Biochemist: What can a small helical protein do with a loop tyrosine that has a lysine and two prolines for close neighbours? That is the striking feature of this site on the pyridoxamine 5'-phosphate oxidase N-terminal domain-containing protein from a Syntrophomonadaceae bacterium.
The target sequence is: MAVLTDEVKKVLQNTDMWVLATADKDGIPNAVPINFVDILSDTQIMLVDNLMNKTRANLEVNQNVAITAWHEHEGYQIKGQAKVETSGTNFEAAVAMVKKEKPYIDPKGVVIVDITAIYITTPGPDNGKQL
The starting binder, 87 residues long, is: QLERLLEEFKNPKAYEFYREAQDLVWQAGQNDGDPEDVRIILEKYIKWLESLSDGSEEEREGAKIIIEIIKEELASNPSRFDLYFSR

A model of the two together, with the target as the first chain:
């Protein structure tokens, strides 16, 4: 349904940190910055779990997530459904990405997000609109 | 503060390795990390520093300096690790 356009991808790729919001079973939120991230396809993104704690616990009971990312004055909020993978090709790709930069880190998992909505956070006439 | 740390170490590679250890601790704090995960990643960082046998003398010497600092911090506070030294 929601698809990453080239404009959204450009913003996501021009920042090296995405903020990931999760919530527990009661909806109490948690938000953390994640430094190892990537775009998997027009409909999926990934965030690597190297040091997640409350975020990882939340994802085991609540798959609803929001991600905000921006570069200079252009920004987007992405909503989706997340699953944690600890094996398979996505996880192996996440390990390779991390090991290339920091060989002393062993990722614990990878958060795969199926995108369900994208909102514009860029200031201007389209602020707050859904793509 | 970076210039003062560089002078204190007298080894640019030691400074570089120190900043990386600080970054690992800072990112763990930013991610609400479990103290045990921080200890594990720093111990793996030590092993990686020990593995730099093919590095320059500056690299090997710098690694030895930082390994000792991390080990002292882990020993003095085994349940928590804080590498920022602003005092």
């Amino acid at each position: 349904m929601a698809v990453l356009t080239d404009e959204v991808k450009k913003v996501l790729q021009n920042t090296d940190m995405w903020v990931l919001a999760t919530a527990d079973k009661d909806g109490i939120p948690n938000a953390v910055p994640i430094n190892f991230v990537d775009i998997l396809s027009d409909t999926q993104i990934m965030l690597v779990d190297n040091l997640m704690n409350k975020t990882r616990a939340n994802l085991e009971v609540n798959q609803n997530v929001a991600i905000t990312a921006w570069h200079e004055h252009e920004g987007y909020q992405i909503k989706g459904q997340a699953k944690v993978e600890t094996s398979g090709t996505n996880f192996e790709a996440a390990v390779a990405m991390v090991k290339k930069e920091k060989p002393y880190i062993d990722p614990k998992g990878v958060v795969i997000v199926d995108i369900t909505a994208i909102y514009i956070t860029t200031p201007g006439p389209d602020n707050g609109k859904q793509l | 503060q970076l210039e003062r740390l560089l002078e204190e170490f007298k080894n640019p590679k030691a400074y570089e390795f120190y900043r990386e250890a600080q970054d690992l601790v800072w990112q763990a704090g930013q991610n609400d990390g479990d103290p045990e995960d921080v200890r594990i990643i720093l111990e793996k960082y030590i092993k990686w520093l020990e593995s730099l046998s093919d590095g320059s003398e500056e690299e090997r010497e710098g690694a030895k300096i930082i390994i000792e600092i991390i080990k002292e911090e882990l020993a003095s506070n085994p349940s928590r690790f804080d590498l920022y030294f602003s005092r």

Structural biologist: The tyrosine is target Tyr104, between Pro103 and Ile105, with Lys102 close by. Binder helices 2 and 3 face it, and the loop joining them reaches target Asn53 and Lys54. Every structure here is a model, and every effect on binding is a computed estimate, not a laboratory measurement. Each candidate is built from the best design so far, which is replaced only when a candidate is predicted to bind better.

Biochemist: Start on helix 2, where binder Glu20 and Asp23 both face target Lys102. Briefly: Glu20Leu/Asp23Met and predicted binding?

Structural biologist: Impairs it, so the starting design stays. Glu20 had a salt bridge with Lys102 and a hydrogen bond to Tyr104, and Asp23 had a second salt bridge with Lys102. Leu20 keeps only a weak touch on Tyr104, and Met23 has no lasting contact. The likely reason is that two uncharged side chains cannot pair with the lysine, though the pair doesn't show which loss matters more.

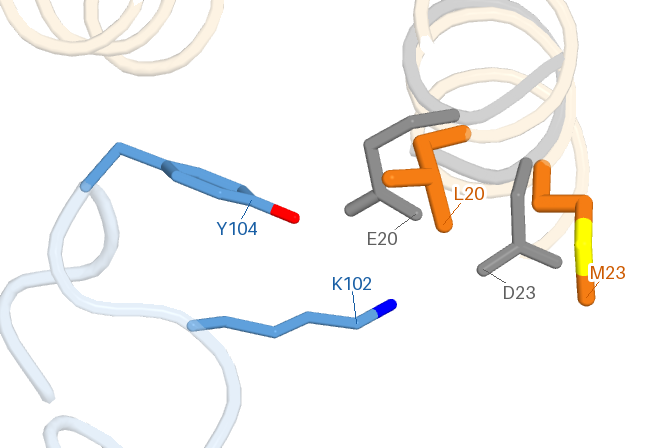
Glu20Leu/Asp23Met, with the old side chains in gray, the new ones in orange, and target Lys102 and Tyr104 in blue. Only one of the repeated predictions is pictured each time, with dashes for its possible hydrogen bonds; the discussion ignores those that don't recur across predictions.

Biochemist: Now a charge reversal at 20, plus one in the loop between helices 2 and 3. True or false: compared with the best design so far, Glu20Lys/Asp34Arg changes predicted binding very little?

Structural biologist: False; predicted binding deteriorates, and the candidate is dropped. Lys20 loses the salt bridge and hydrogen bond and only grazes Tyr104. Arg34 gains packing on target Asn53, but its positive charge lies near target Lys108. Like charges probably explain some of the loss, without telling us how the two substitutions share it.

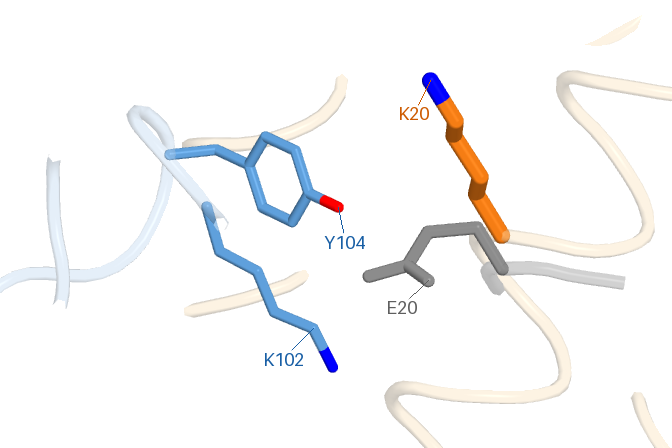
Glu20Lys beside target Lys102 and Tyr104.

Biochemist: Helix 3 brings two aromatic residues to the tyrosine. In what direction, if any, would Tyr45Trp/Trp48Ile move predicted binding?

Structural biologist: Downward, so this one isn't kept. Trp45 still packs on Tyr104, and Ile48 still packs on Pro103 and Tyr104, as Trp48 did. Elsewhere, Leu24 loses its packing on Tyr104 and Lys44 its packing on target Asp106. Perhaps the smaller, non-aromatic Ile48 fills the site less well, but the pair cannot settle that.

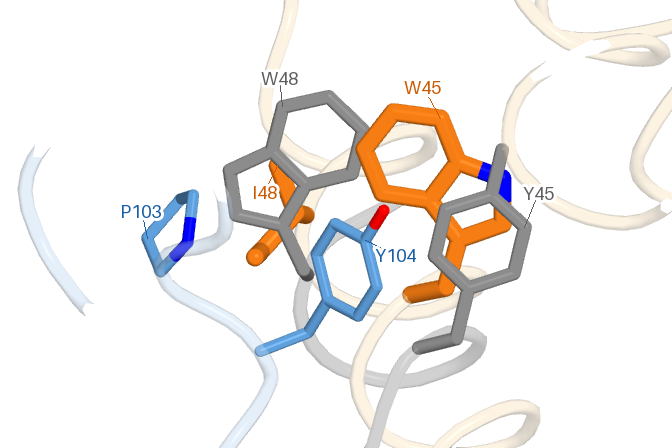
Tyr45Trp/Trp48Ile around target Pro103 and Tyr104.

Biochemist: Back on helix 2, Gln30 rests on target Pro33, while loop residue Asp34 has only a slight contact with Asn53. Does Gln30Ala/Asp34Asn leave predicted binding intact?

Structural biologist: Yes, essentially untouched; without a gain, it isn't carried forward. Ala30 still packs on Pro33, and Asn34 touches Asn53 as lightly as Asp34 did. Presumably little was lost because neither original side chain had a polar contact with the target.

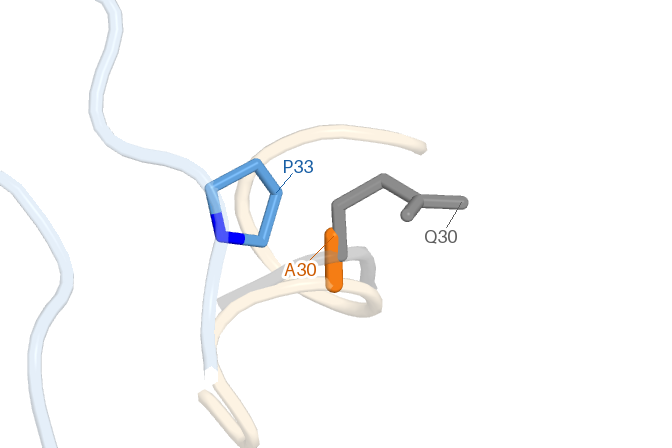
Gln30Ala next to target Pro33.

Biochemist: Next, Glu20 loses its charge but keeps its length, and Ile41 on helix 3, which packs on target Ile105, is cut back. Briefly: Glu20Gln/Ile41Ala and predicted binding?

Structural biologist: Impairs it, and by a large margin; the best design so far stands. Gln20 still packs on Tyr104 but has no salt bridge with Lys102. Ala41 has no lasting contact at all. Lost charge pairing and lost greasy surface may both contribute, in proportions this pair can't reveal.

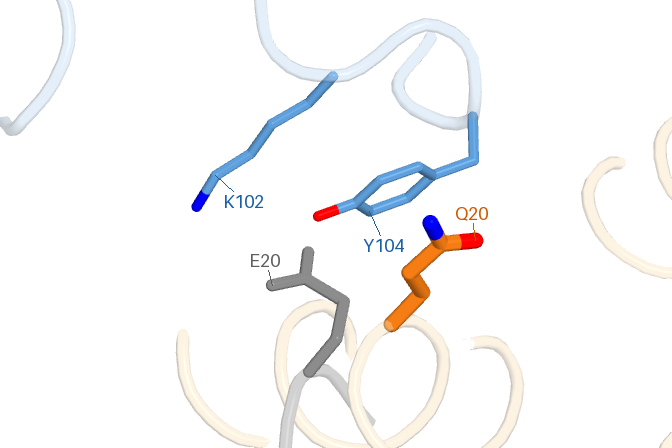
Glu20Gln beside target Lys102 and Tyr104.

Biochemist: Suppose lysine at 20 comes with a change to the loop glycine, which lies lightly against target Leu51 and Asn53. True or false: compared with the best design so far, Glu20Lys/Gly33Asn changes predicted binding very little?

Structural biologist: False; predicted binding deteriorates, and the design doesn't advance. Asn33 gains a hydrogen bond to the backbone of Leu51. Lys20, however, keeps only packing on Tyr104, and the Asp37 salt bridge with Lys108 disappears as well. The new hydrogen bond apparently doesn't make up for putting a positive charge where Glu20 paired with Lys102.

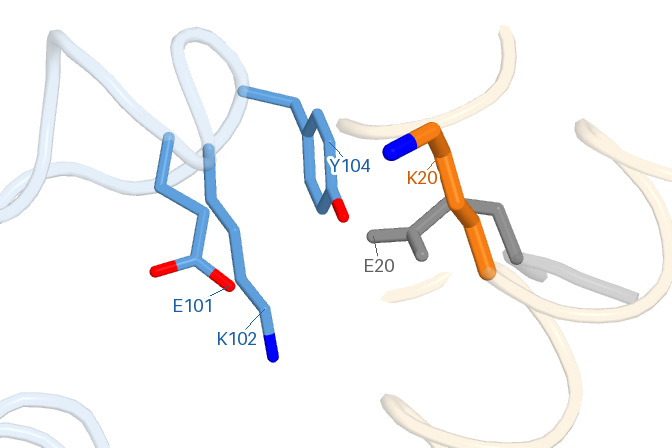
Glu20Lys near target Glu101, Lys102 and Tyr104.

Biochemist: Let's take position 20 by itself. In what direction, if any, would Glu20Leu move predicted binding?

Structural biologist: Downward, and this time one substitution accounts for it. Leu20 has neither the salt bridge with Lys102 nor the hydrogen bond to Tyr104, and it scarcely reaches the tyrosine. Gln27 also loses its hydrogen bond to target Asn35. An oily side chain probably can't replace a charged one beside a lysine. The starting design remains in place.

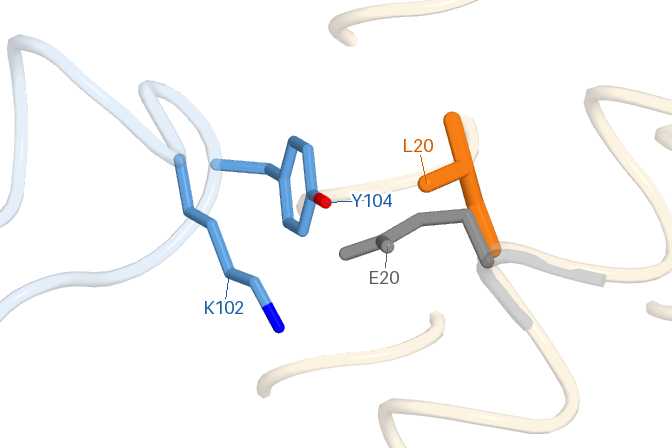
Glu20Leu alone, beside target Lys102 and Tyr104.

Biochemist: One turn along helix 2, Leu24 packs on Tyr104 and Ile105. Does Leu24Tyr leave predicted binding intact?

Structural biologist: No, it impairs predicted binding, and Leu24 is retained. Tyr24 keeps both packing contacts and even adds a hydrogen bond to Tyr104. Meanwhile Asp23 loses its salt bridge with Lys102, and Ile41 moves its packing from Ile105 to Leu51. The bulkier ring may disturb its neighbours, but the contacts don't prove it.

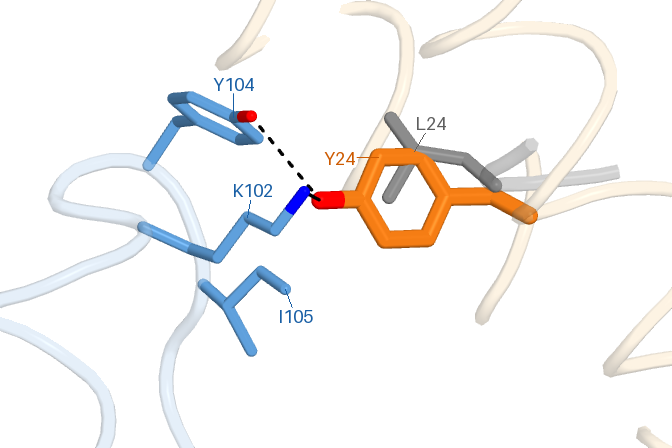
Leu24Tyr with target Lys102, Tyr104 and Ile105.

Biochemist: What if Asp23 becomes aromatic while Ile41 becomes acidic? Briefly: Asp23Tyr/Ile41Asp and predicted binding?

Structural biologist: Impairs it; nothing is carried over. Tyr23 trades the salt bridge with Lys102 for a hydrogen bond to Asn35. Asp41 no longer packs on Ile105 and just brushes Leu51. A charged side chain is a poor match for those greasy residues, which may be part of the reason, but the two effects remain tangled.

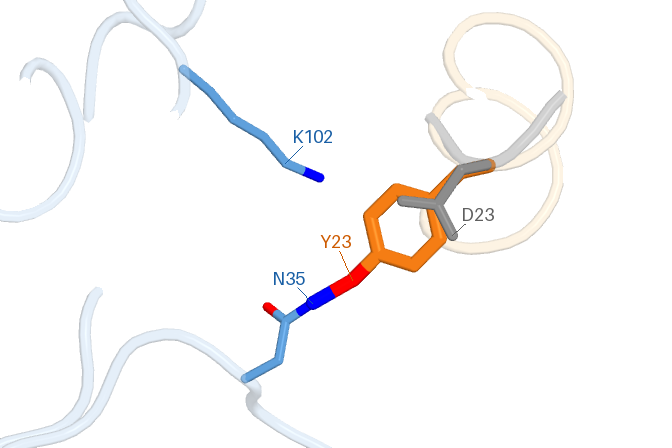
Asp23Tyr near target Asn35 and Lys102.

Biochemist: Here is a very small edit on helix 3, removing only the hydroxyl of the tyrosine that packs on Tyr104. True or false: compared with the best design so far, Tyr45Phe changes predicted binding very little?

Structural biologist: True. Phe45 packs on Tyr104 just as Tyr45 does, and the old hydroxyl made no hydrogen bond to the target in the model. The aromatic ring is probably what counts here. With no predicted gain, Tyr45 stays.

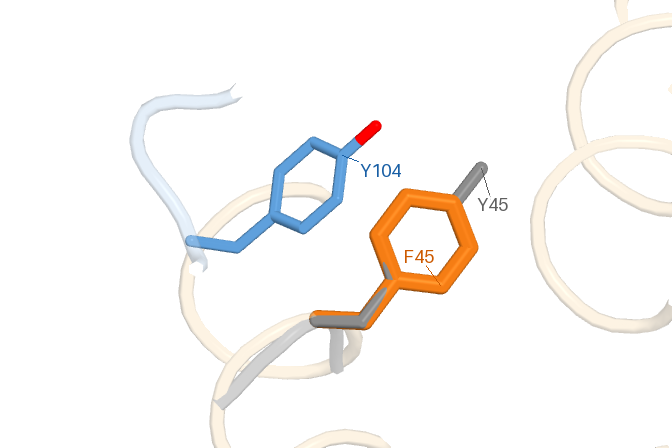
Tyr45Phe against target Tyr104.

Biochemist: Return to position 20 with the charge removed and nothing else altered. In what direction, if any, would Glu20Gln move predicted binding?

Structural biologist: Downward, so Glu20 is kept. Gln20 is about the same size and still packs on Tyr104, but the salt bridge with Lys102 and the hydrogen bond to Tyr104 are gone. Asn31 also loses its hydrogen bond to the backbone of Pro33. Since size barely changes, the missing negative charge is the likeliest cause.

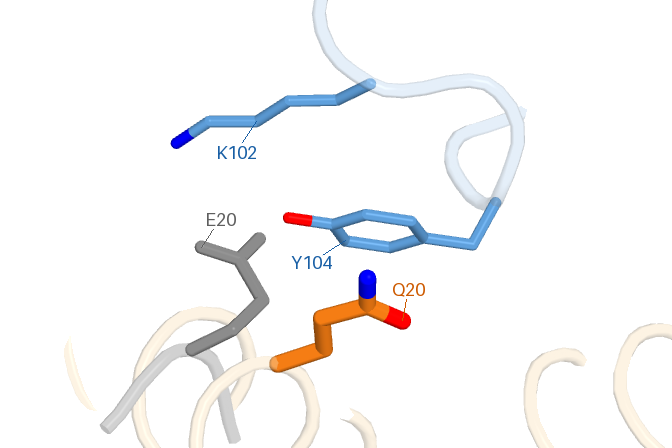
Glu20Gln alone, with target Lys102 and Tyr104.

Biochemist: Move to the loop after helix 2, where Asp32 forms a salt bridge with target Lys54 and its backbone hydrogen-bonds to Asn53. Does Asp32Glu leave predicted binding intact?

Structural biologist: Yes, and it improves it. This candidate becomes the best design so far, and Glu32 is carried forward. Glu32 keeps the salt bridge, the packing on Lys54 and the backbone hydrogen bond. Asp37 now packs on Lys108, and Ile41 packs on Leu51 instead of Ile105. The longer acid may suit Lys54 better, but the contacts at 32 are unchanged in kind, so they don't fully explain the gain.

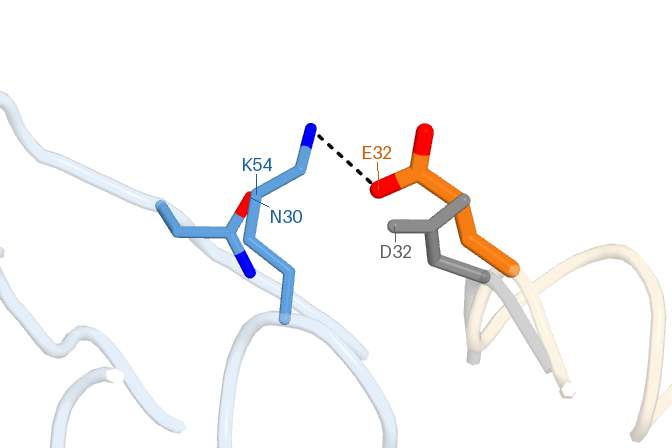
Asp32Glu near target Asn30 and Lys54.

Biochemist: From that new background, shorten the acid at 20 and put proline at 32. Briefly: Glu20Asp/Glu32Pro and predicted binding?

Structural biologist: Impairs it, severely, so Glu20 and Glu32 both stay. Asp20 keeps the salt bridge with Lys102 but loses its contacts with Tyr104. Pro32 loses the Lys54 salt bridge and the backbone hydrogen bond, leaving a faint touch on Asn53. Proline has neither a charge nor a backbone N–H to offer, which plausibly accounts for much of the damage, though Asp20 may add to it.

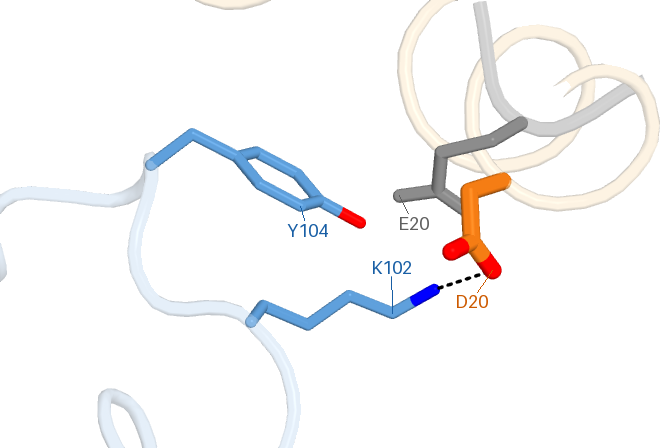
Glu20Asp beside target Lys102 and Tyr104.

Biochemist: Gln30 gets another replacement, paired with one on helix 4, away from the target. True or false: compared with the best design so far, Gln30Thr/Glu73Ala changes predicted binding very little?

Structural biologist: False; predicted binding deteriorates, and neither substitution is adopted. Yet Thr30 still packs on Pro33, and position 73 has no lasting target contact before or after. The contacts offer no explanation, and the pair doesn't say which change is responsible.

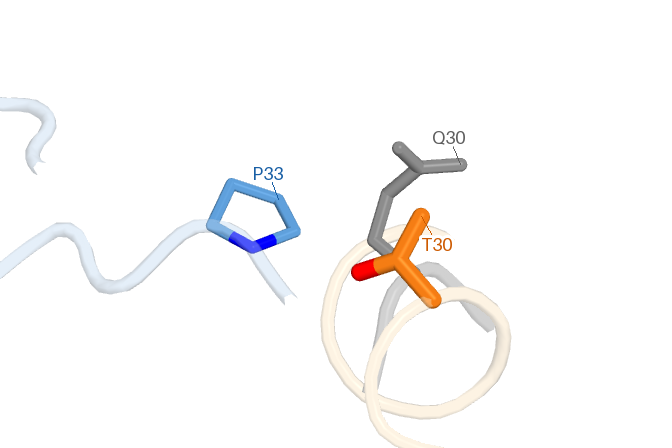
Gln30Thr next to target Pro33.

Biochemist: Now Ala28, which sits on Leu51 from helix 2, becomes acidic, and Glu32 becomes small and neutral. In what direction, if any, would Ala28Asp/Glu32Ser move predicted binding?

Structural biologist: Downward, and a long way, so the best design so far is unchanged. Asp28 gains a hydrogen bond to Asn35 and a salt bridge with Lys102 but gives up its packing on Leu51. Ser32 gains contacts with Leu51 and loses the salt bridge with Lys54. Asp37 also drops its salt bridge with Lys108. Losing the charge at 32 probably hurts, but Asp28 can't be cleared of blame.

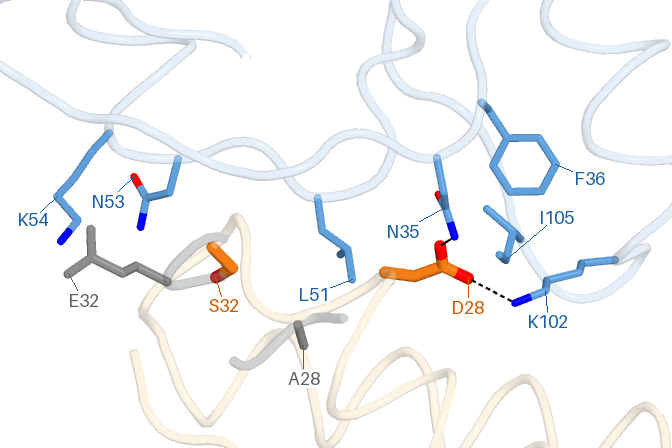
Ala28Asp/Glu32Ser among target Asn35, Phe36, Leu51, Asn53, Lys54, Lys102 and Ile105.

Biochemist: Consider one polar swap on each helix: Asn31 packs on Val32 and Leu51 and hydrogen-bonds to the backbone of Pro33, while Lys44 has a salt bridge with Asp106. Does Asn31Gln/Lys44Asn leave predicted binding intact?

Structural biologist: Yes, and it improves it, so both substitutions enter the best design so far. Gln31 packs on Ile34 and Leu51 and hydrogen-bonds to Asn35. Asn44 still packs on Tyr104 and replaces the salt bridge with a hydrogen bond to Asp106. Glu32 also gains a hydrogen bond to Asn30 and packing on Val32. The longer Gln31 may reach more of the strand, but the credit belongs to the pair.

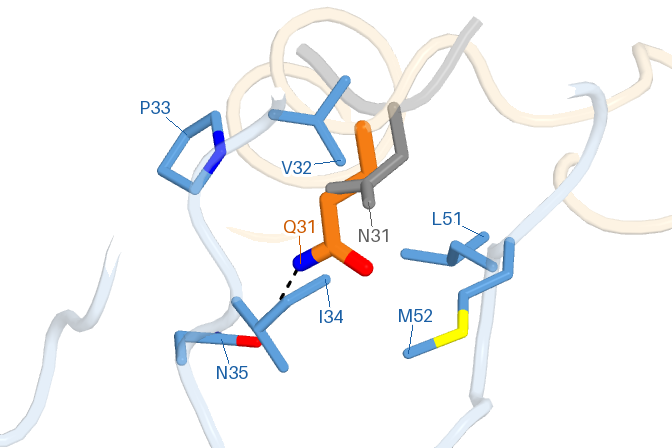
Asn31Gln around target Val32, Pro33, Ile34, Asn35, Leu51 and Met52.

Biochemist: So which design finishes on top?

Structural biologist: The one just described, carrying Asp32Glu, Asn31Gln and Lys44Asn. It is predicted to bind better than the starting design.
The final sequence is: QLERLLEEFKNPKAYEFYREAQDLVWQAGQQEGDPEDVRIILENYIKWLESLSDGSEEEREGAKIIIEIIKEELASNPSRFDLYFSR

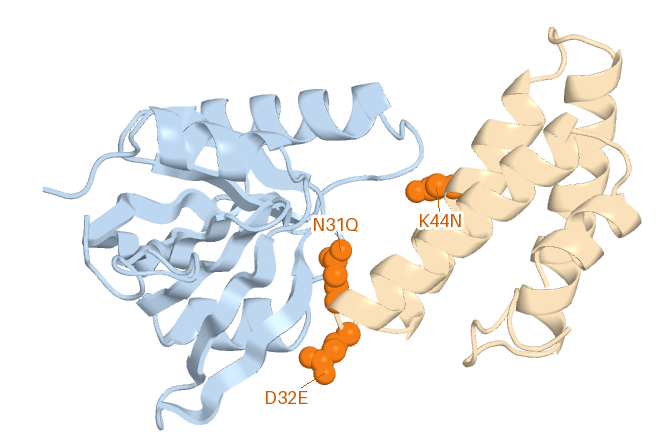
The whole final complex, with the target in pale blue, the binder in pale orange, and the side chains that differ from the start as orange spheres.

Biochemist: What, then, does this target want from a binder?

Structural biologist: The predictions favor acids facing its lysines. Position 20 is the clearest case: glutamate pairs with Lys102 and reaches Tyr104, while leucine or glutamine alone is predicted to weaken binding. Lysine there also fared worse, though only in pairs. Position 32 favors glutamate over aspartate for Lys54; serine and proline both came with large predicted losses, again in pairs. Asp23 looks worth keeping opposite Lys102, but it was never changed alone.

Around Tyr104 and Ile105, the predictions favor a fitted greasy surface: leucine at 24 rather than tyrosine, and an aromatic ring at 45, with or without its hydroxyl. Trp48 and Ile41 probably belong to that surface too, although only paired edits tested them. Gln31 and Asn44 are favored together, with their separate shares unknown. Position 30 tolerates alanine, while the threonine result is unresolved.

What to avoid, then, is removing or reversing the negative charge near Lys102, losing the acid near Lys54, and assuming that an extra hydrogen bond will pay for a disturbed neighbour.